The starting design is a 118-residue nanobody set against a largely helical surface of a death-on-curing family toxin, from a type II toxin-antitoxin system of an uncultured Fretibacterium species. All structures here are computed, and every verdict on binding is a prediction drawn from the modeled interface.

Target sequence: MSSQGIEWLDEEAILDAVLLLQEQYAGDPIGIINLNPIGYVANLAAVSHYYGSDILALAAVIGRSIIQGHPLQDGNKRLGILLMTLFLSENGLRLQASEKEIAETALSLARGTLDFNGLRSWLEAHTCREKIFSEEEG

Starting nanobody: EVQLQASGGGLVQPGGSLRLSCAASGITFSPYLMSWYRQAPGKQREVVATINTFGDTNYQDSVEGRFTISRDMAKNTVYLQMNSLKPEDTAVYFCNAKVLSKRLYEYWGQGTQVTVSS

This is the structural model for those sequences.
């Protein structure tokens, strides 16, 4: 945990997100087929120095790790967006984009036409700070 | 504190329509999943329709094609448009919101009575 008190996603939060997605699927069940991307995101704090306290970069790492790492049989785009949004929200930021814009961005990331830097830039353009009294003011 | 205020119920003839609404207040984050459940006398509460932040919807088979769930993201409000109502739709309808924060939190509204009477 950084000195700024970054709110990290733990494995339980990630698995809760998977359960929520399963409730939405009327058809085929969502199955975890690879735990490695989930474990990586759950332990992101251990490598966070690589990104400093850049919340947008960390969110981009989370989204990309899930969408491209394919931990689920189906629903990886939705899981990645959900976890990225959750991480931003827990850290005082809010994603401001239409459902269409979010879906298009997730698809581009999954297809490899949007890279990490592109995702971070997209997040910067579509994220606002939600705080009246920011803890970052020093 | 979080509150879900469901409204729009009432008495309606078979074949009629009602529109339910449920506004969530006291929530800083938009709920990931908002749902309508119903409970008829002597029966277990059952999910009727769900909608998530991606716009994906799911419907119970008995209501698909007759009911439409939708939401207003800015107002944190979910709607259920109920058309072609049947006596078997008679129940108390509850809205439900699932908010994913540090943990998953679930909130229930008080319910609104829908009565379809011949």
């Amino acid at each position: 945990m950084s000195s700024q008190g970054i709110e990290w996603l733990d494995e339980e939060a990630i698995l809760d997100a998977v359960l929520l997605l399963q409730e939405q699927y009327a058809g085929d069940p969502i199955g975890i087929i690879n735990l490695n991307p989930i474990g990586y995101v759950a332990n992101l704090a251990a490598v966070s120095h690589y990104y400093g306290s850049d919340i947008l970069a960390l969110a981009a790492v989370i989204g990309r790790s899930i969408i491209q790492g394919h931990p689920l049989q189906d629903g990886n785009k939705r899981l990645g967006i959900l976890l990225m949004t959750l991480f931003l929200s827990e850290n005082g930021l809010r994603l401001q984009a239409s459902e269409k814009e979010i879906a298009e961005t997730a698809l581009s990331l999954a297809r490899g036409t949007l890279d990490f830097n592109g995702l971070r830039s997209w997040l910067e353009a579509h994220t606002c700070r939600e705080k009246i009294f920011s803890e970052e003011e020093g | 504190e979080v509150q879900l205020q469901a409204s729009g119920g009432g008495l309606v003839q078979p074949g009629g329509s009602l529109r339910l609404s449920c506004a969530a207040s006291g929530i800083t984050f938009s709920p990931y999943l908002m749902s309508w459940y119903r409970q008829a006398p002597g029966k277990q509460r059952e999910v009727v329709a769900t909608i998530n932040t991606f716009g994906d919807t799911n419907y119970q088979d008995s209501v698909e094609g007759r009911f439409t769930i939708s939401r207003d993201m800015a107002k944190n409000t979910v709607y259920l448009q109920m058309n072609s109502l049947k006596p078997e739709d008679t129940a108390v309808y509850f809205c439900n919101a699932k908010v994913l924060s540090k943990r998953l939190y679930e909130y229930w509204g008080q319910g609104t009575q829908v009565t379809v009477s011949s």

Residues are numbered sequentially along each chain, not by an antibody scheme, and mutations are always in the nanobody. In CDR1, Y32 and L33 cover the target's L20, while F29 meets its S89. In CDR2, T50, N52 and N58 hydrogen-bond to target Q24, F54 lies against target R78, I81 and L82, and D56 pairs with that arginine. CDR3 sets L100 among the target's A17, L20, L82 and L86, and L104 against its D16 and L20. Around them, the binder's K98, K102 and R103 form salt bridges to target E23, E7 and E12, respectively. This design is the current lead until a step improves on it.

Is the T50S variant worth synthesizing if the goal is tighter binding?

Prediction: Probably not; binding looks unchanged. Serine keeps the hydroxyl of this CDR2 threonine and its hydrogen bond to target Q24, so the missing methyl group seems to matter little. The binder's D56 loses its close contact with target R78 at no evident cost. The lead keeps T50.

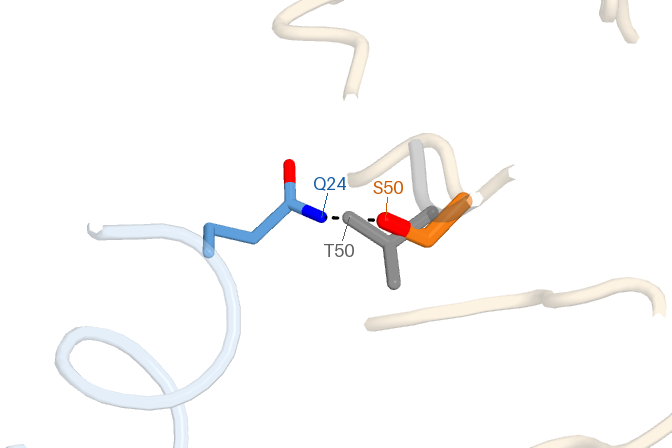
T50S beside target Q24, with the old side chain in gray, the new one in orange and target residues in blue. Dashes in these pictures mark polar contacts in a single prediction; the description keeps to bonds found in a majority of the models.

Should K98Y go into the affinity-maturation round?

Prediction: No; it seems to undermine binding. In CDR3, K98 lies along target L20 and E23 and offers the glutamate a positive charge. Tyrosine is neutral and bulkier, either of which could hurt, but the variant cannot be placed reliably enough to tell. K98 stays.

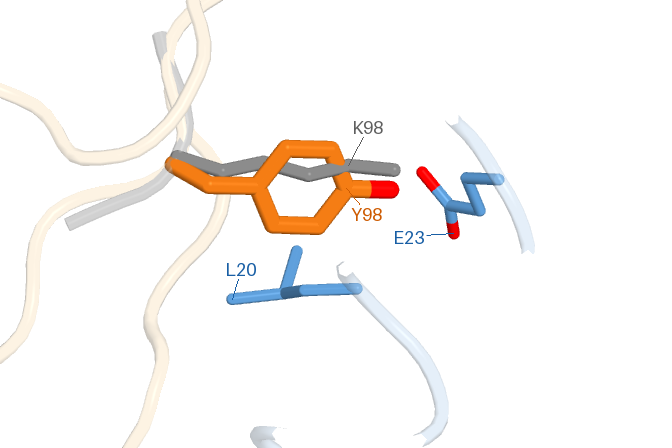
K98Y near target L20 and E23, with the variant laid onto the earlier design's pose.

What does F54L do to affinity for the target?

Prediction: It raises it. The nanobody shifts, and CDR2 position 54 trades target R78, I81 and L82 for target I102, a natural hydrophobic partner for leucine. The binder's D56 gains a hydrogen bond to target Y25, while T50 loses its bond to target Q24. Binder D56 and E106 also approach the like charges of target E99 and E23. With so much moving, the gain may belong to the new pose as a whole. F54L joins the lead.

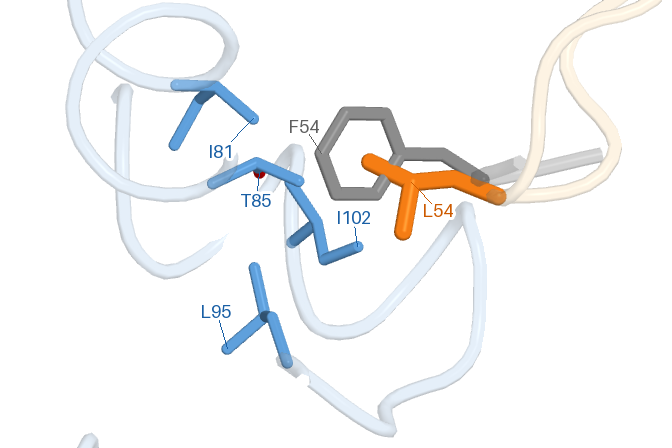
F54L with target I81, T85, L95 and I102, the old binder laid onto the new pose.

Should we expect L104F to leave binding intact, or change it?

Prediction: Change it, for the worse. In the current lead, this CDR3 leucine rests against target D16 and hydrogen-bonds to it through the backbone. Phenylalanine reaches both D16 and L20 on the target, but the backbone bond disappears, as does the contact between binder L33 and target L20. The ring may disturb more than it adds, and L104 is retained.

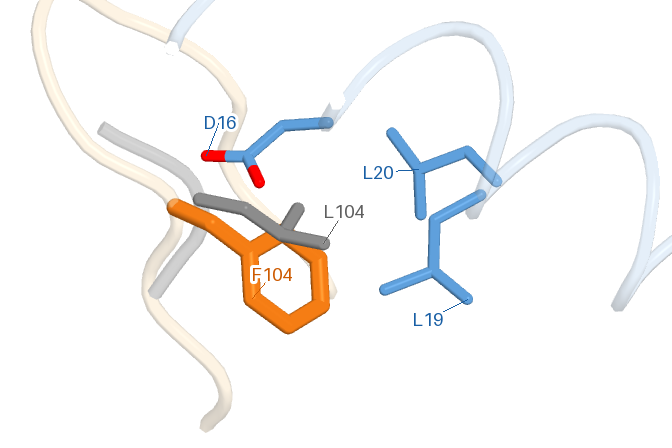
L104F alongside target D16, L19 and L20.

Would S101E be worth making in pursuit of tighter binding?

Prediction: No, it probably binds worse. The CDR3 serine hydrogen-bonds to target E90, whereas glutamate only grazes target L86 and E90. The binder's K102 gains a backbone bond to E90, but placing one acid near another plausibly outweighs that. The lead keeps S101.

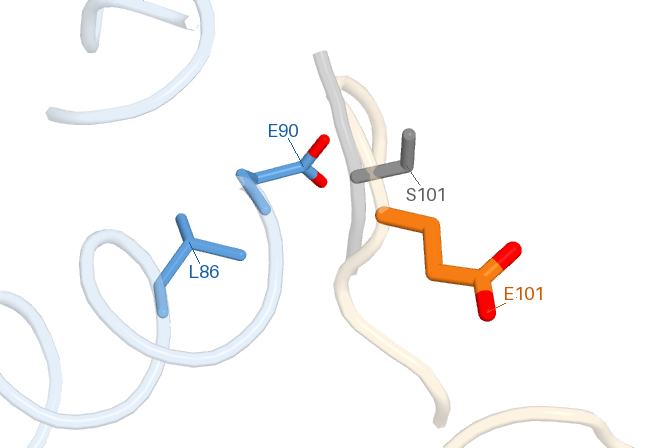
S101E near target L86 and E90.

Does D56E+R103V belong in the affinity-maturation round?

Prediction: No; the pair seems to weaken binding. In CDR2, the longer E56 keeps the hydrogen bond to target Y25 and forms a salt bridge with target R78, but it loses the backbone bond to target Q24 and presses against the acidic target E99. In CDR3, valine gives up the salt bridge from R103 to target E12 and scarcely reaches the surface. Either mutation could be responsible, and neither is kept.

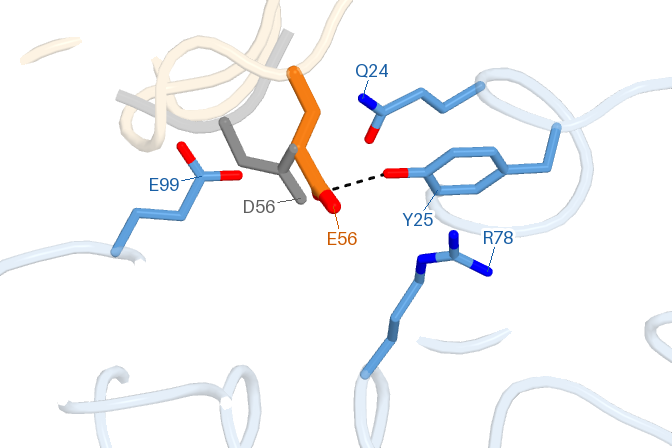
D56E among target Q24, Y25, R78 and E99.

How does N52S affect affinity?

Prediction: It lowers it. In the current lead, this CDR2 asparagine only brushes target Q24 and Y25, and the serine variant yields no dependable model of the complex. Such light contacts do not explain the loss. N52 remains.

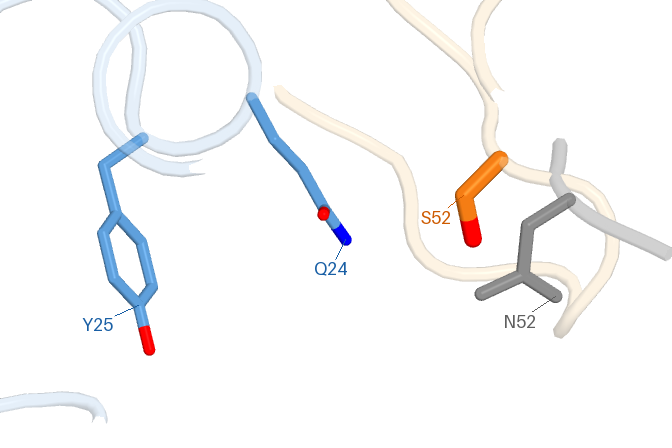
N52S next to target Q24 and Y25.

Is N58L likely to preserve binding, or alter it?

Prediction: Alter it, much for the worse. N58 in CDR2 sits against target Q24 and hydrogen-bonds to its backbone. Leucine is similar in size but its side chain cannot make that bond, which suggests a need for a polar group here, although the variant's placement is too uncertain to confirm it. The mutation is dropped.

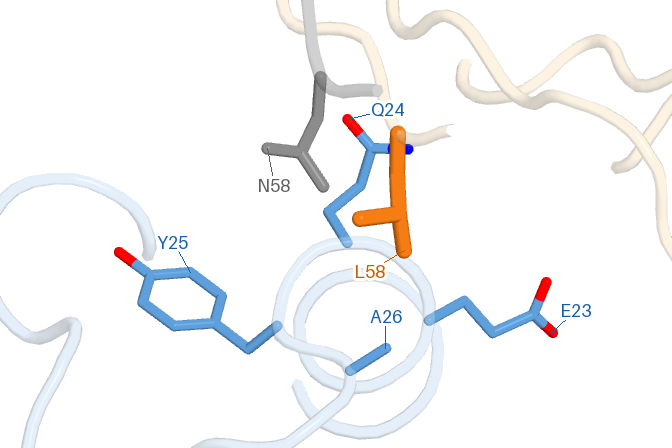
L58 in place of N58, near target E23, Q24, Y25 and A26.

If tighter binding is the aim, is L100W worth synthesizing?

Prediction: Probably not; binding looks about the same. The CDR3 leucine fits among target A17, L20, L82 and L86. Tryptophan keeps A17 and L86 but leaves L20 and L82 for the target's A13, D16 and E90, hydrogen-bonding to the last. Binder T50 and K102 gain hydrogen bonds while S101 loses its own. The exchanges appear to cancel, so L100 stays.

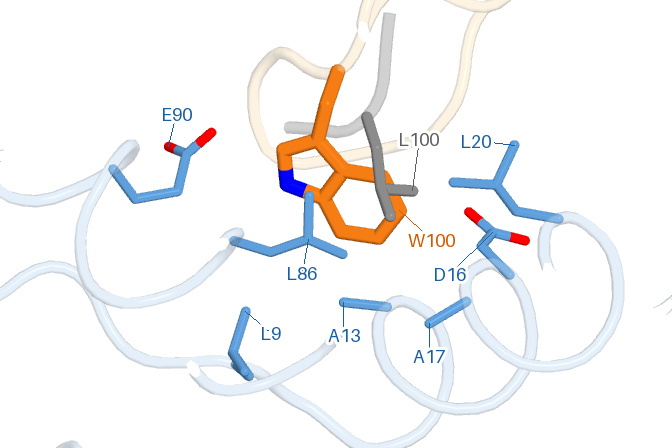
L100W surrounded by target L9, A13, D16, A17, L20, L86 and E90.

Should S101F be included in affinity maturation?

Prediction: Optional; binding seems unaffected. Phenylalanine replaces the serine's hydrogen bond to target E90 with simple contact, and binder K102 again picks up a backbone bond to that residue. Since the serine's bond is dispensable here, charge becomes the likelier reason that glutamate fared worse. The lead is unchanged.

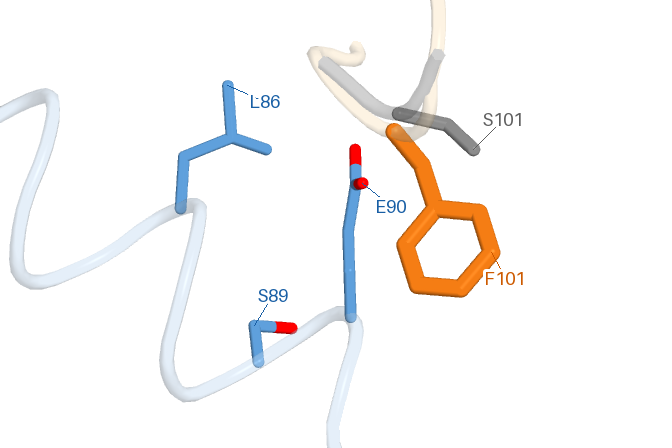
S101F beside target L86, S89 and E90.

What happens to affinity with S30G?

Prediction: It rises. This CDR1 position is marginal both before and after, skimming target F133 as serine and target T85 and S89 as glycine. The pose shifts, however: binder P31 settles against target L82 and T85, and F29 meets target R94. Binder Y32 leaves target L82, L54 leaves target I102, and D56 draws away from target E99. Glycine's backbone freedom may let its neighbors seat better. S30G is carried forward.

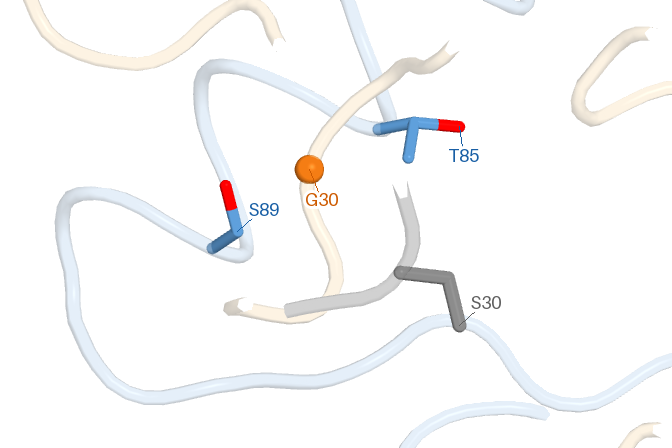
S30G near target T85 and S89, the old binder laid onto the new pose.

Should we expect L54W+S101N to leave binding as it is, or change it?

Prediction: Change it, for the better. After the last shift, binder L54 lies against target R78, I81 and L82. Tryptophan spans the target's I81, L82, T85 and I102, a mostly nonpolar patch suited to a broad ring. Position 101 makes only glancing contact as either serine or asparagine. Elsewhere, binder N58 reaches target Y25 and K98 reaches target L20, though D56 again nears target E99. The contacts point toward tryptophan, but the mutations are not tested apart. Both enter the lead.

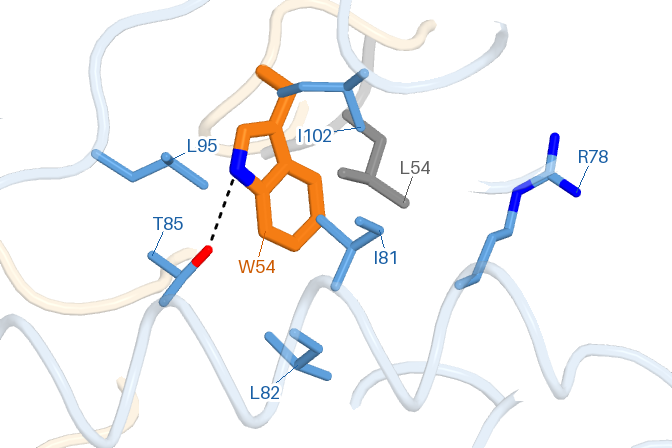
L54W with target R78, I81, L82, T85, L95 and I102.

Is R103Y a variant to synthesize for tighter binding?

Prediction: No, it probably binds far worse. R103 in CDR3 now forms salt bridges with target E12 and D16. Tyrosine touches target D10, E12 and A13 and hydrogen-bonds to D10, but has no positive charge to offer this acidic patch, the likely reason for the drop. Binder W54 also loses target T85 and I102. R103 is kept.

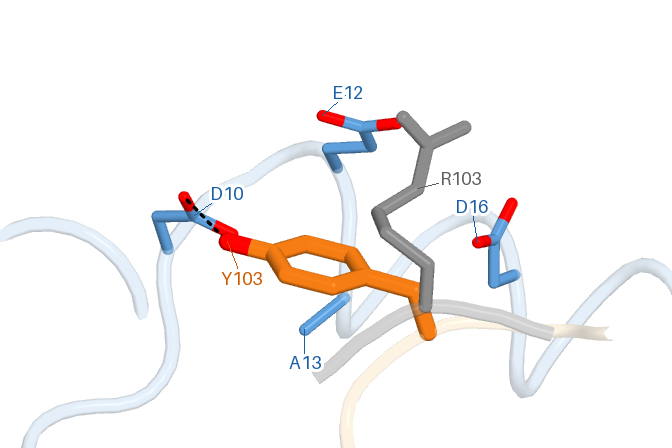
R103Y among target D10, E12, A13 and D16.

Should N58T go into the maturation round?

Prediction: Yes; it seems to boost binding. By this step, N58 touches target Y25 but no longer bonds to the backbone of target Q24. Threonine restores that hydrogen bond and fits against both residues, while binder D56 also closes on Y25 and W54 lets go of target T85. Together with the leucine result, this suggests the site favors a compact side chain that can donate a hydrogen bond. N58T joins the lead.

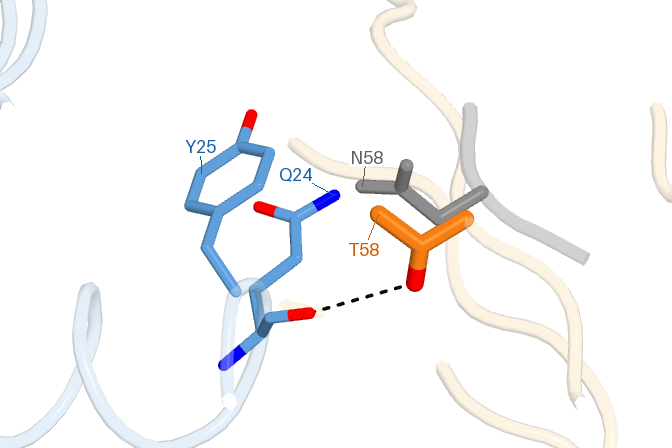
N58T beside target Q24 and Y25.

What does L104R do to affinity?

Prediction: It lowers it sharply. Arginine contacts target D16 and L19 and forms a salt bridge with target E23, yet the backbone bond to D16 is lost, as it was with phenylalanine. In CDR2, N52 and D56 lose their hydrogen bonds to target Y25, and D56 its backbone bond to target Q24. The new charge pair seems poor compensation, so leucine stays.

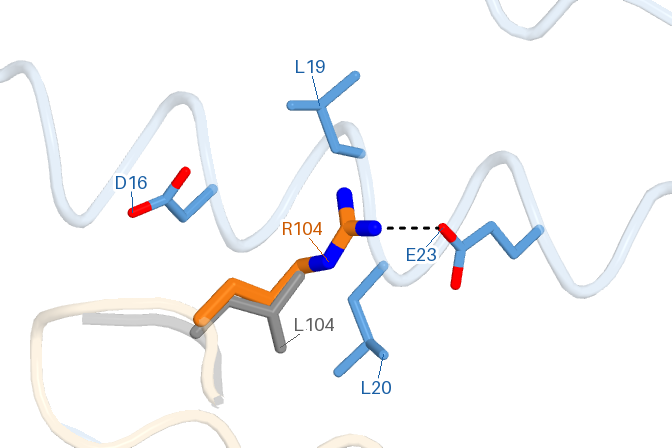
L104R with target D16, L19, L20 and E23.

Will L104T leave binding intact, or change it?

Prediction: Change it, considerably for the worse. No trustworthy pose emerges, so the fate of the contacts with target D16 is unknown. Threonine is smaller than leucine, so excess bulk cannot explain every loss at this position; leucine's particular shape may help hold the loop against the helix. The lead keeps L104.

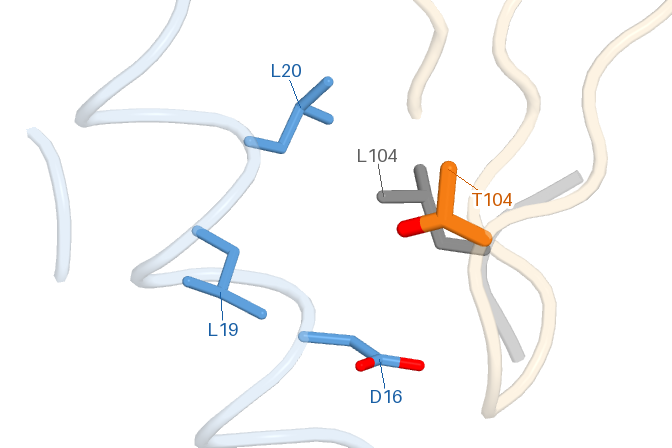
L104T near target D16, L19 and L20.

Is K102R worth synthesizing to tighten binding?

Prediction: Probably not; binding looks unchanged. Like the CDR3 lysine, arginine makes a salt bridge with target E7 and a backbone hydrogen bond to target E90. Either basic side chain appears to serve, and K102 remains.

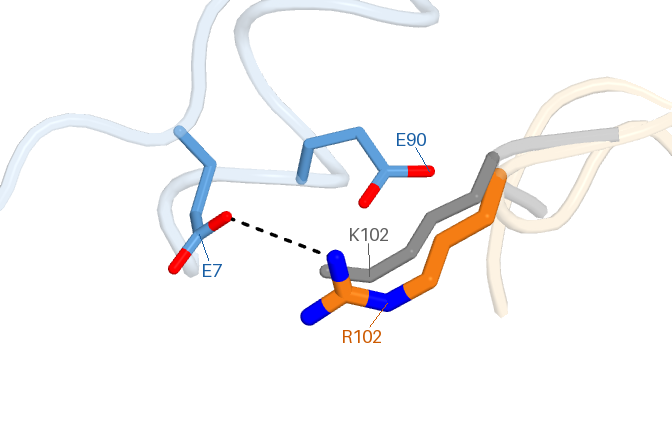
K102R with target E7 and E90.

The best design overall carries S30G+F54W+N58T+S101N, with position 54 having passed through leucine. Its interface is modeled with confidence, and it is predicted to bind far better than the start.

Final nanobody: EVQLQASGGGLVQPGGSLRLSCAASGITFGPYLMSWYRQAPGKQREVVATINTWGDTTYQDSVEGRFTISRDMAKNTVYLQMNSLKPEDTAVYFCNAKVLNKRLYEYWGQGTQVTVSS

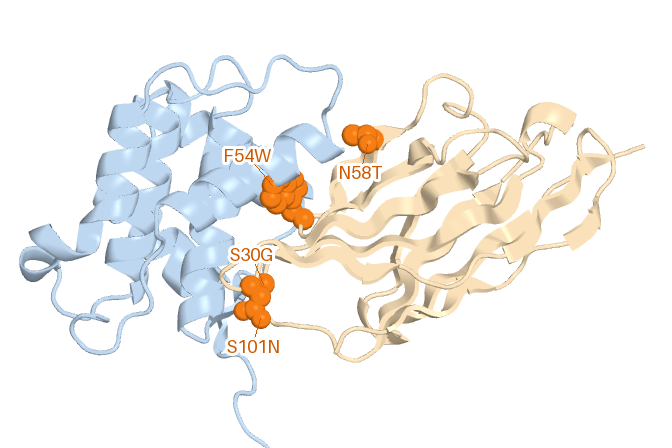
The whole final complex, with the target in pale blue, the binder in pale orange and the side chains that differ from the start as orange spheres.

For this target, the predictions favor a nonpolar center with well-matched polar edges. The binder's P31, L33, W54 and L100 cover the target's L20, I81, L82, L86 and I102, with glycine favored at binder position 30, perhaps because it helps CDR1 settle. Target Q24 and Y25 call for hydrogen-bonding partners, supplied by binder T50, N52, D56 and T58. The acidic side of the target suits arginine at binder position 103, facing E12 and D16, and lysine or arginine at 102, facing E7. Binder K98 is best left along target L20 and E23, and L104 against target D16.

The predictions argue against an acid at binder position 101, tyrosine at 98 or 103, serine at 52, leucine at 58, and any of the replacements tried at 104. They also caution against valuing a new contact in isolation, since an added salt bridge or a larger ring can cost the bonds that already hold the loops in place.